# Designing a Minibinder Against Mollicutes Holo-[acyl-carrier-protein] Synthase

The target is holo-[acyl-carrier-protein] synthase from Mollicutes, the enzyme that attaches the phosphopantetheine arm to acyl carrier protein. The binder is a 74-residue minibinder.

Target sequence: MSNVGIDIIEIKRIKLSDKFINKILHEDEIQIIKTFNSTKRKKEFLAGRWAAKESIQKIFDEKISMSKINIGYKNEKPTIFNVELRNVSLSISHEKRYCVAVAIVSNQSGG

Starting binder sequence: GSVRFFIARGHPFYFYFPPKSPEELKEDIESLQRLLKEVEKIENPEMREAARIILEEFLEETKKELEKLEKKEQ

Predicted complex (target, then binder):
Amino acid sequence: MSNVGIDIIEIKRIKLSDKFINKILHEDEIQIIKTFNSTKRKKEFLAGRWAAKESIQKIFDEKISMSKINIGYKNEKPTIFNVELRNVSLSISHEKRYCVAVAIVSNQSGG
Amino acid sequence: GSVRFFIARGHPFYFYFPPKSPEELKEDIESLQRLLKEVEKIENPEMREAARIILEEFLEETKKELEKLEKKEQ
Repeated sequence: MSNVGIDIIEIKRIKLSDKFINKILHEDEIQIIKTFNSTKRKKEFLAGRWAAKESIQKIFDEKISMSKINIGYKNEKPTIFNVELRNVSLSISHEKRYCVAVAIVSNQSGG
Repeated sequence: GSVRFFIARGHPFYFYFPPKSPEELKEDIESLQRLLKEVEKIENPEMREAARIILEEFLEETKKELEKLEKKEQ
């Protein structure tokens, strides 16, 4: 059986305050956002990570602190590095003004 | 096994968004149509279908809101 979480975020609504960034992003993700040279790229990144983490939160009854979720890159695709979330698959899609994230828990049935 | 979809319309940040103008709603419709094209690139079919469903619902609600505002202008 599978649970799915989805979240949609309007990118322009993102504020790049340090307080908000520290609440949402893992320290490794903070290092990534620092490499971007434009506000647009920073907002897009933060919106995508927030949508992803909201999607993950909707799967589980126990809330995981968003700053503890570490989403990096593997083969240039966003990937959750937390070992406790290894059964969660993630996709982040965006266009100019909106992004959507989908998180799904794959069941491990041997069927 | 059962599949459960929890589809929530997460707004970034908590904001109460100000009412959108008809022009902003038209821009949103165009954006959602572009986003629908982007989600077709999702490789996992279950993820792709879930994204398509929620975006189509969001698009329809946005069109209804636009129609509602345009009737009030009459």

The site on the target mixes greasy and charged surface. Strand residues V4, I6, I8, L90, V100, V102 and I104 offer apolar side chains, while E10, K12, R13, K77, E95 and R97 bring charge around them. The starting binder answers with two helices and a strand. In its first helix, E24 pairs with the target's K12, D28 with R97 and R34 with E95, while L35 packs among S93, H94, E95, Y98 and V100. Its second helix lays M47, I54, L55 and F58 over the apolar strands. In the loop before the first helix, K20 pairs with E10.

Both the structures and the direction of every binding change here are computational predictions; no measurement has confirmed them. Each mutant is compared with the working design, the best binder so far.

## 1. A8P/F15A

Both mutations fall in the binder's strands. A8 only grazes the target's D7, while F15 packs against R13 and K15.

The pair is predicted to be neutral, and the working design stays as it is. P8 makes no steady contact. A15 still rests on R13 and K15 and forms a backbone-to-backbone hydrogen bond with R13, which may be why losing the aromatic ring costs so little.

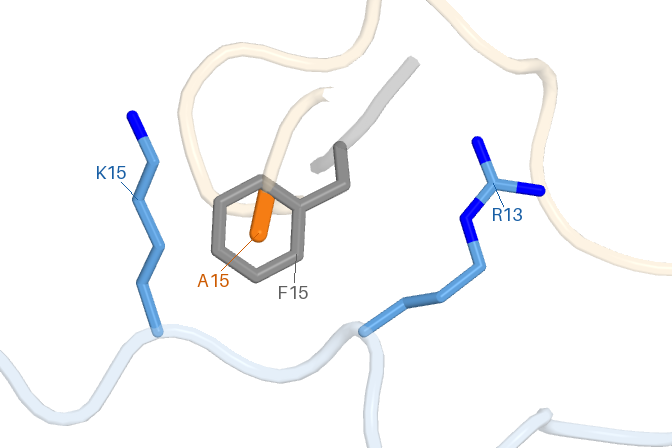
F15A in close-up, with the old side chain in gray, the new one in orange and the target's R13 and K15 in blue. Here and below, any dashes link polar atoms that lie close in one sampled model; a bond that most other predictions lack is treated as absent in the text.

## 2. F6Y/S31D/I42V

F6, in the first strand, brushes the target's I6 and K58. S31, in the first helix, hydrogen-bonds to R97 and packs on R97 and Y98. I42, in the loop between the helices, packs on S91.

This mutant is far less likely to bind, by the model, so none of its mutations is kept. The predicted complex is too uncertain for its new contacts to be read. All three changes are modest in size, and the old contacts don't explain so large a drop.

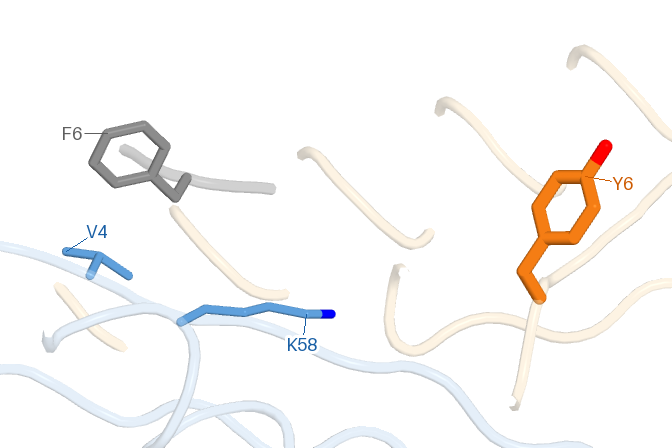
F6Y, laid onto the earlier design's pose, near the target's V4 and K58.

## 3. V3T/E43R

V3 sits in the first strand without a steady contact. E43, in the loop between the helices, forms a salt bridge with the target's K77.

Predicted affinity falls steeply, and the working design is unchanged. The model no longer settles on a reliable placement. A plausible contributor is charge: R43 would set a positive side chain near the positive K77, where an attraction used to be.

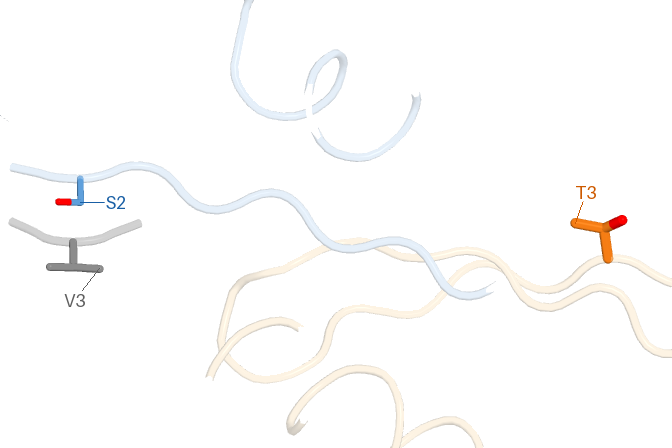
V3T, laid onto the earlier design's pose, near the target's S2.

## 4. G1A/D28E/E43N

G1 lightly touches the target's M1 at the binder's tip. D28, in the first helix, has a salt bridge with R97 and contacts Y98, though it also lies close to the like-charged E10. E43 again pairs with K77.

The combination is predicted to be strongly deleterious and is dropped. No dependable interface remains to inspect. N43 gives up the charge that attracts K77, and E28 is longer than D28 in a crowded charged spot; either could matter, but the mutant can't separate them.

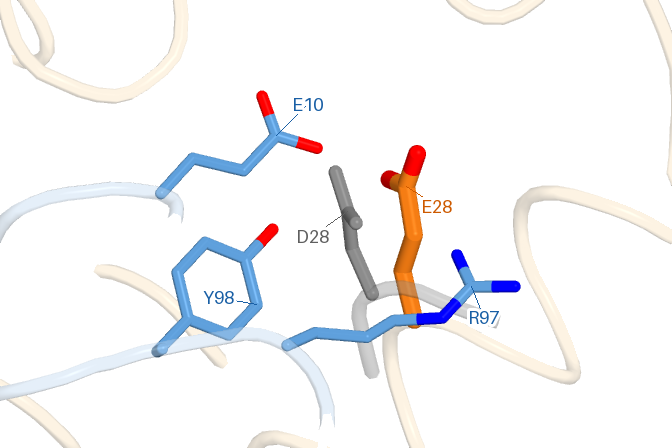
D28E beside the target's E10, R97 and Y98.

## 5. F5W/F13L/L35Q

F5 has no steady contact. F13, in the second strand, packs on the target's F20. L35, in the first helix, packs among S93, H94, E95, Y98 and V100.

The model expects a large loss of binding, and the working design stands. The mutant's pose is too unsure to give new contacts. Q35 would put a polar side chain where a greasy one was packed, a likely but unproven part of the loss.

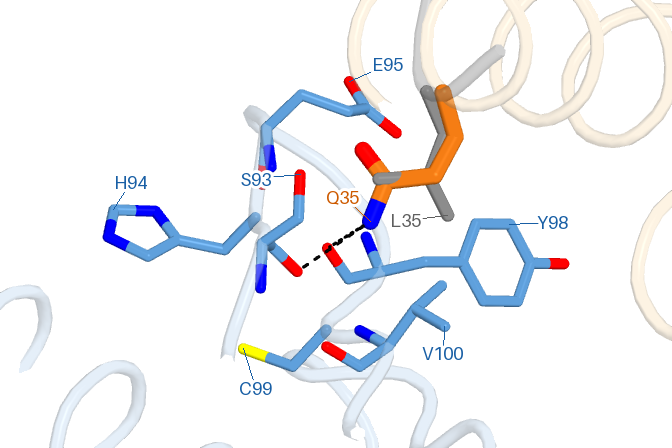
L35Q among the target's S93, H94, E95, Y98, C99 and V100.

## 6. S2N/S31D/E38K

S2 brushes the target's M1 and S2. S31 hydrogen-bonds to R97 and packs on R97 and Y98. E38, one helix position facing the same region, only grazes S93 and H94.

This mutant is predicted to boost binding, and all three mutations carry forward into the working design. N2 makes no steady contact. The side chain of D31 hydrogen-bonds to the backbone of K96, R97 and Y98, although it lies near the like-charged E95. K38 forms a salt bridge with E95 and a hydrogen bond to the backbone of H94. The new opposite-charge pair with E95 probably helps, but the three mutations aren't tested apart.

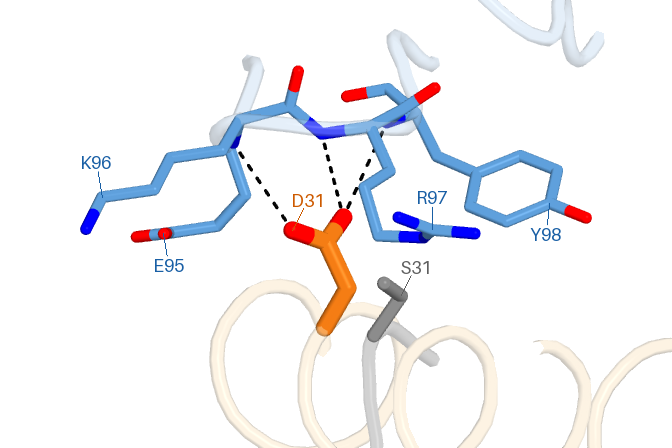
S31D beside the target's E95, K96, R97 and Y98.

## 7. F17L/A51W/L55F

In the updated working design, F17 packs on the target's K12 and R13 from the loop before the first helix. In the second helix, A51 lightly touches I6 and V102, and L55 packs on V100.

Together the mutations are predicted to be severely damaging, so the working design doesn't change. The model can't place this mutant with any certainty. W51 and F55 are both bulkier than the residues they replace, and the helix may lack room for them against the strands.

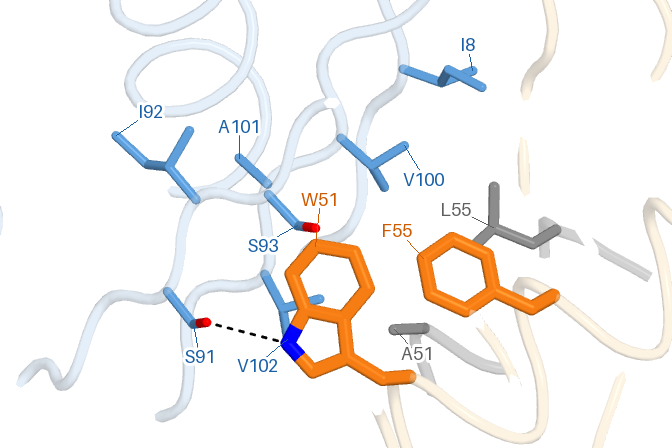
A51W and L55F near the target's I8, S91, I92, S93, V100, A101 and V102.

## 8. F15W/D31V

F15 packs on the target's R13 and K15, and its backbone hydrogen-bonds with R13. D31 holds the backbone of K96, R97 and Y98 through its side chain.

Predicted affinity drops far below that of the working design, which is retained. The resulting complex is too poorly defined to interpret. V31 can't make side-chain hydrogen bonds, so the loss of D31's contacts is a reasonable suspect, with W15 a possible accomplice.

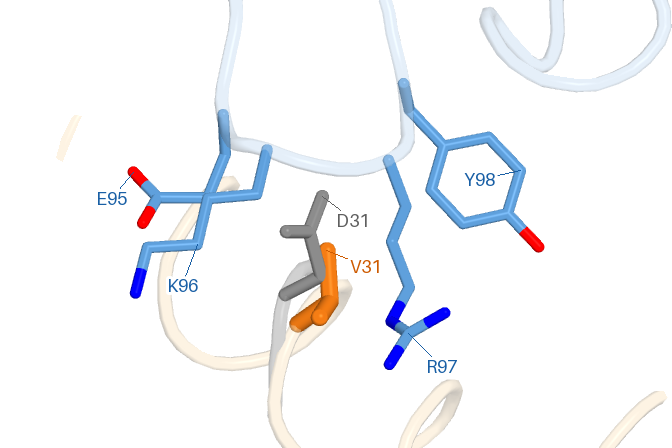
D31V beside the target's E95, K96, R97 and Y98.

## 9. D31F/A51K

D31 is changed again, losing the acid that hydrogen-bonds to the backbone of the target's K96, R97 and Y98. A51 lies lightly against I6 and V102.

By the model, the mutant is much less likely to bind, and neither mutation is adopted. Its pose can't be trusted in detail. F31 lacks the polar group that served those hydrogen bonds, while K51 would bring charge toward apolar residues; the test doesn't tell the two apart.

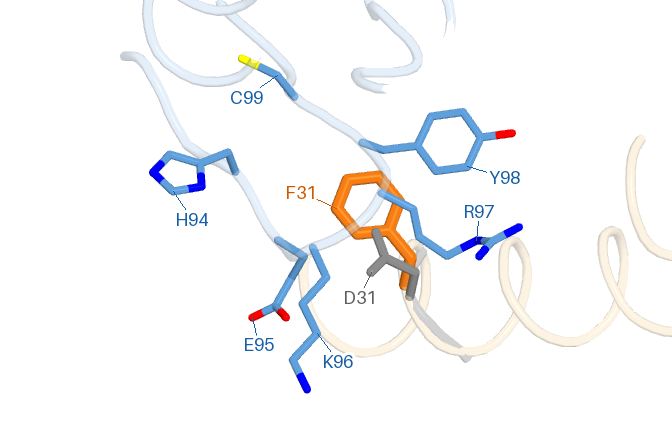
D31F, laid onto the earlier design's pose, near the target's H94, E95, K96, R97, Y98 and C99.

## 10. F15P/D31S

F15 offers both its ring, against the target's R13 and K15, and its backbone, bonded to R13. D31 contacts the backbone of K96, R97 and Y98.

The pair is predicted to diminish binding, and the working design is kept. P15 packs on K15 alone, and S31 keeps a hydrogen bond only to the backbone of R97. Proline has no backbone N–H to donate, which may contribute to the lost pairing with R13, while the shorter, uncharged serine holds less of the loop.

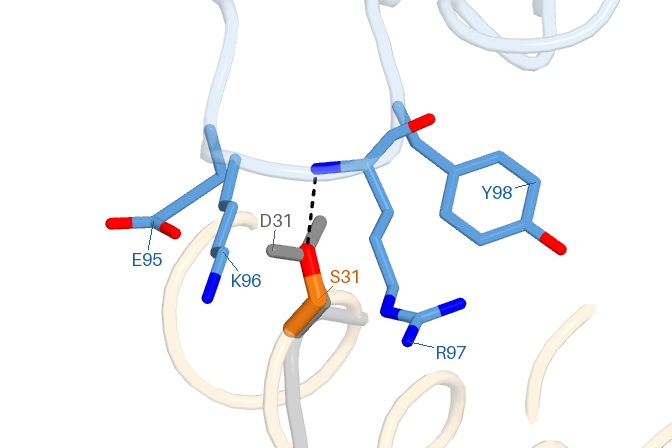
D31S beside the target's E95, K96, R97 and Y98.

## 11. P12D/D31Q

P12, in the second strand, only grazes the target's K15. D31 is again the residue bonded to the backbone of K96, R97 and Y98.

The outcome is predicted to be strongly deleterious, leaving the working design in place. There is no reliable set of new contacts. Q31 stays polar but loses the negative charge, and D12 would bring a negative charge near a positive one, so simple chemistry doesn't account for the size of the fall.

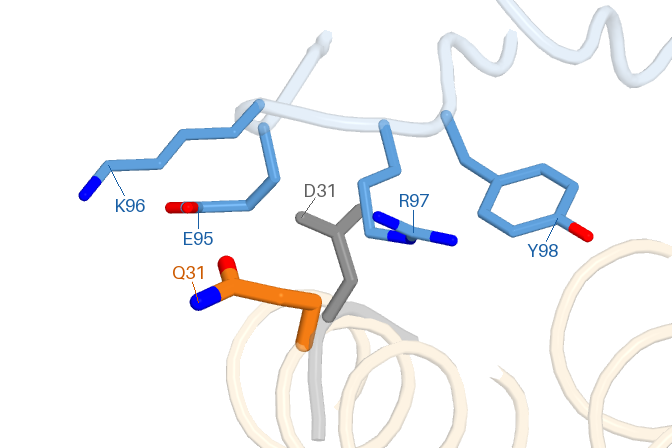
D31Q, laid onto the earlier design's pose, near the target's E95, K96, R97 and Y98.

## 12. E24I/D28N/D31P

All three mutations replace acids in the first helix. E24 pairs with the target's K12, D28 pairs with R97 and contacts Y98, and D31 bonds to the backbone of K96, R97 and Y98.

Binding is predicted to weaken drastically, and the working design remains. The model finds no placement it can stand behind. Removing three negative charges from a helix that faces K12 and R97 is a likely reason, though proline's poor fit inside a helix could also play a part.

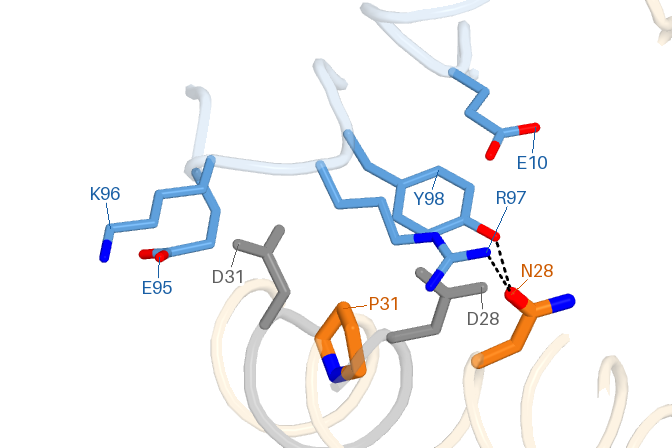
D31P and D28N near the target's E10, E95, K96, R97 and Y98.

## 13. F15Y/I42L

F15 packs on the target's R13 and K15 and bonds to R13 through its backbone. I42 now just skims S91.

These changes are predicted to be tolerated, with no real gain or loss, so the working design is not replaced. Y15 keeps every contact F15 had, and L42 still skims S91. Both swaps preserve the general character of the side chain, which fits the flat result.

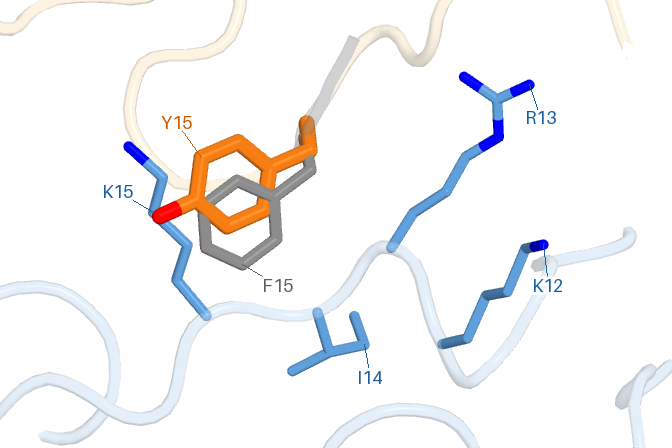
F15Y near the target's K12, R13, I14 and K15.

## 14. K20E/D28E/L55M

K20 forms a salt bridge with the target's E10 and a hydrogen bond to Y98. D28 pairs with R97 and contacts Y98. L55 packs on V100.

Predicted affinity falls heavily, and the working design is untouched. E20 has no steady contact. E28 still meets Y98 but loses the salt bridge with R97, and stays close to E10. M55 packs on both I8 and V100, while A50 loses its contact with I6. The loss of two opposite-charge pairs is the likeliest explanation.

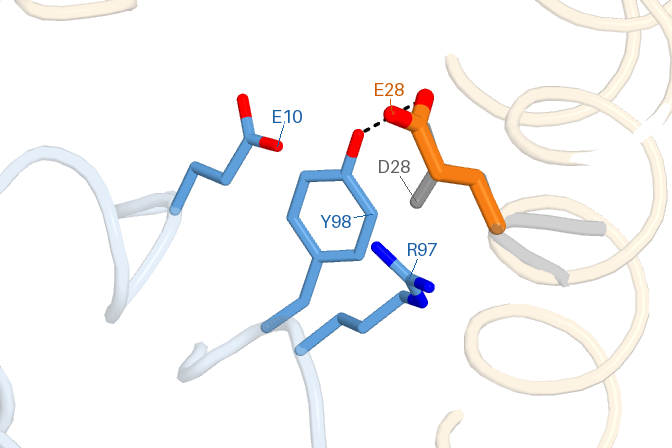
D28E beside the target's E10, R97 and Y98.

## 15. D31S/M47E

D31 bonds to the backbone of the target's K96, R97 and Y98. M47, in the second helix, packs across S89, L90, S91, V102 and I104.

The mutant is predicted to be damaging, and the working design holds. S31 hydrogen-bonds to E95 and to the backbone of R97. E47 hydrogen-bonds to S89 and S91 and still packs on V102 and I104, but no longer on L90. Elsewhere, K38 loses its salt bridge with E95, and F17 its packing on K12. A charged side chain probably suits this largely apolar patch less well than methionine.

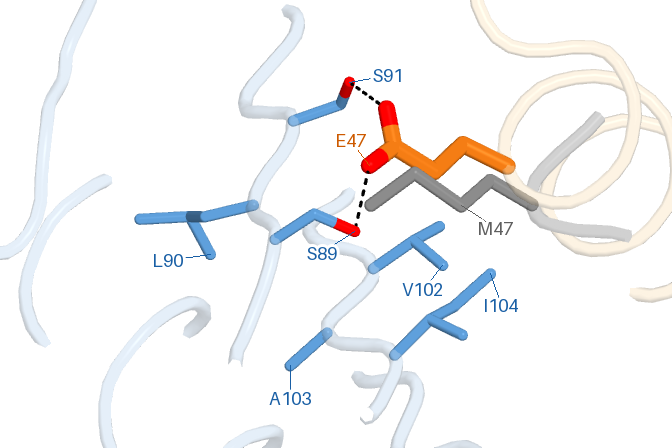
M47E near the target's S89, L90, S91, V102, A103 and I104.

## 16. P12K/F15A

P12 barely meets the target's K15. F15 packs on R13 and K15, with backbone hydrogen bonds to R13.

This mutant is predicted to be highly advantageous, and both mutations join the working design. The binder shifts on the target. Neither new side chain gains a firm contact: K12 has none that is steady, and A15 only grazes I8. Instead, the binder's H11 moves from W50 to V4 and I6, and F13 moves from F20 to I8. The closer cover of apolar strand residues may explain the gain, but the two mutations come as a pair.

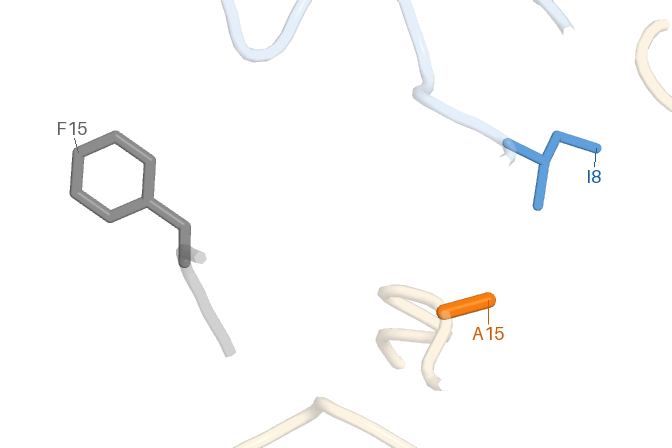
F15A near the target's I8, with the old binder laid onto the mutant's pose.

## 17. A8P/E46D

In the new pose, A8 has no steady contact. E46, at the start of the second helix, packs on the target's I104.

The model predicts a large loss of binding, and the working design stays. P8 brushes D7, and D46 still packs on I104. The binder shifts again, however: H11 leaves V4 and I6, F13 leaves I8, and F17 returns to K12 and R13. Losing that apolar contact fits the fall, though which mutation triggers the shift is unclear.

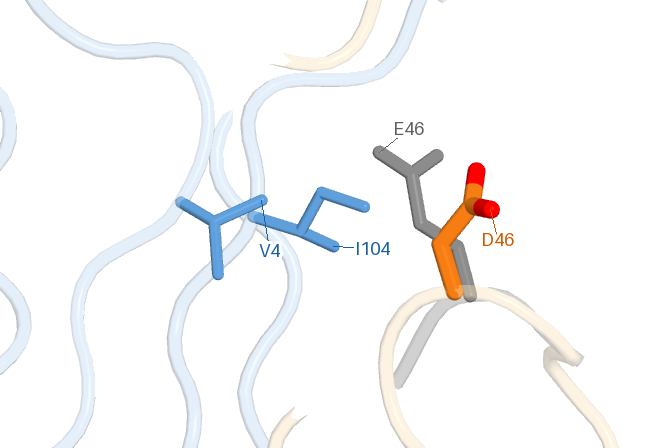
E46D near the target's V4 and I104.

## 18. A8P/F17L/A50G

A8 and F17 have no steady contact in the working design. A50, in the second helix, packs on the target's V102.

The trio is predicted to be deleterious, so the working design is unchanged. P8 packs on W50, L17 on K12 and R13, and G50 only grazes I6. The binder shifts once more: H11 goes back to W50 and loses V4 and I6, while F13 loses I8 and regains a backbone bond with K15. As before, the weaker prediction accompanies the loss of apolar strand contacts.

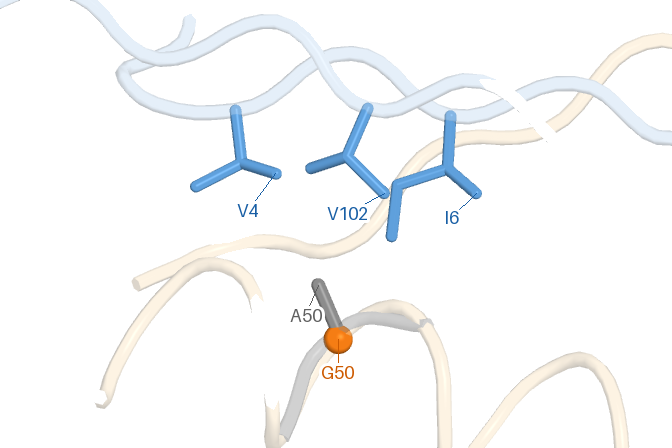
A50G near the target's V4, I6 and V102.

## The final design

The best design overall is the P12K/F15A mutant, which also carries S2N, S31D and E38K. It is predicted to bind far better than the starting binder.

Final binder sequence: GNVRFFIARGHKFYAYFPPKSPEELKEDIEDLQRLLKKVEKIENPEMREAARIILEEFLEETKKELEKLEKKEQ

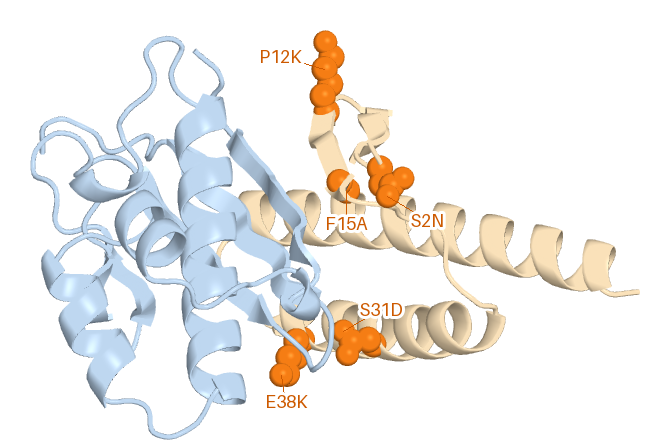
The whole final complex, with the target in pale blue, the binder in pale orange and the side chains that differ from the start shown as orange spheres.

## What this target wants from a binder

The predictions favor apolar cover over the target's strands. H11 and F13 reach V4, I6 and I8 in the final pose, and both later mutants that lose those contacts score as weaker. From the helices, L35, M47, I54, L55 and F58 extend the greasy surface. Polar or charged replacements at 35 and 47 appear only in weakened mutants, as do bulkier ones at 51 and 55, always alongside other mutations.

Around that core, charge should be matched. K20 suits E10, E24 suits K12, D28 suits R97, and R34 and K38 suit E95. Reversing or removing such charges is best avoided, and even the conservative D28E appears only in mutants with large predicted losses.

Position 31 favors aspartate, which can hold the backbone of K96, R97 and Y98. Valine, phenylalanine, serine, glutamine and proline all accompany losses there, but never alone, and S31D itself appears in one failed combination as well as in the successful one.

Position 15 is more forgiving. Alanine is neutral in one pairing and part of the largest gain in another, and tyrosine is neutral, while proline and tryptophan appear only in weakened mutants. The lesson is to judge a mutation by how the whole binder settles, not just by what the new side chain touches.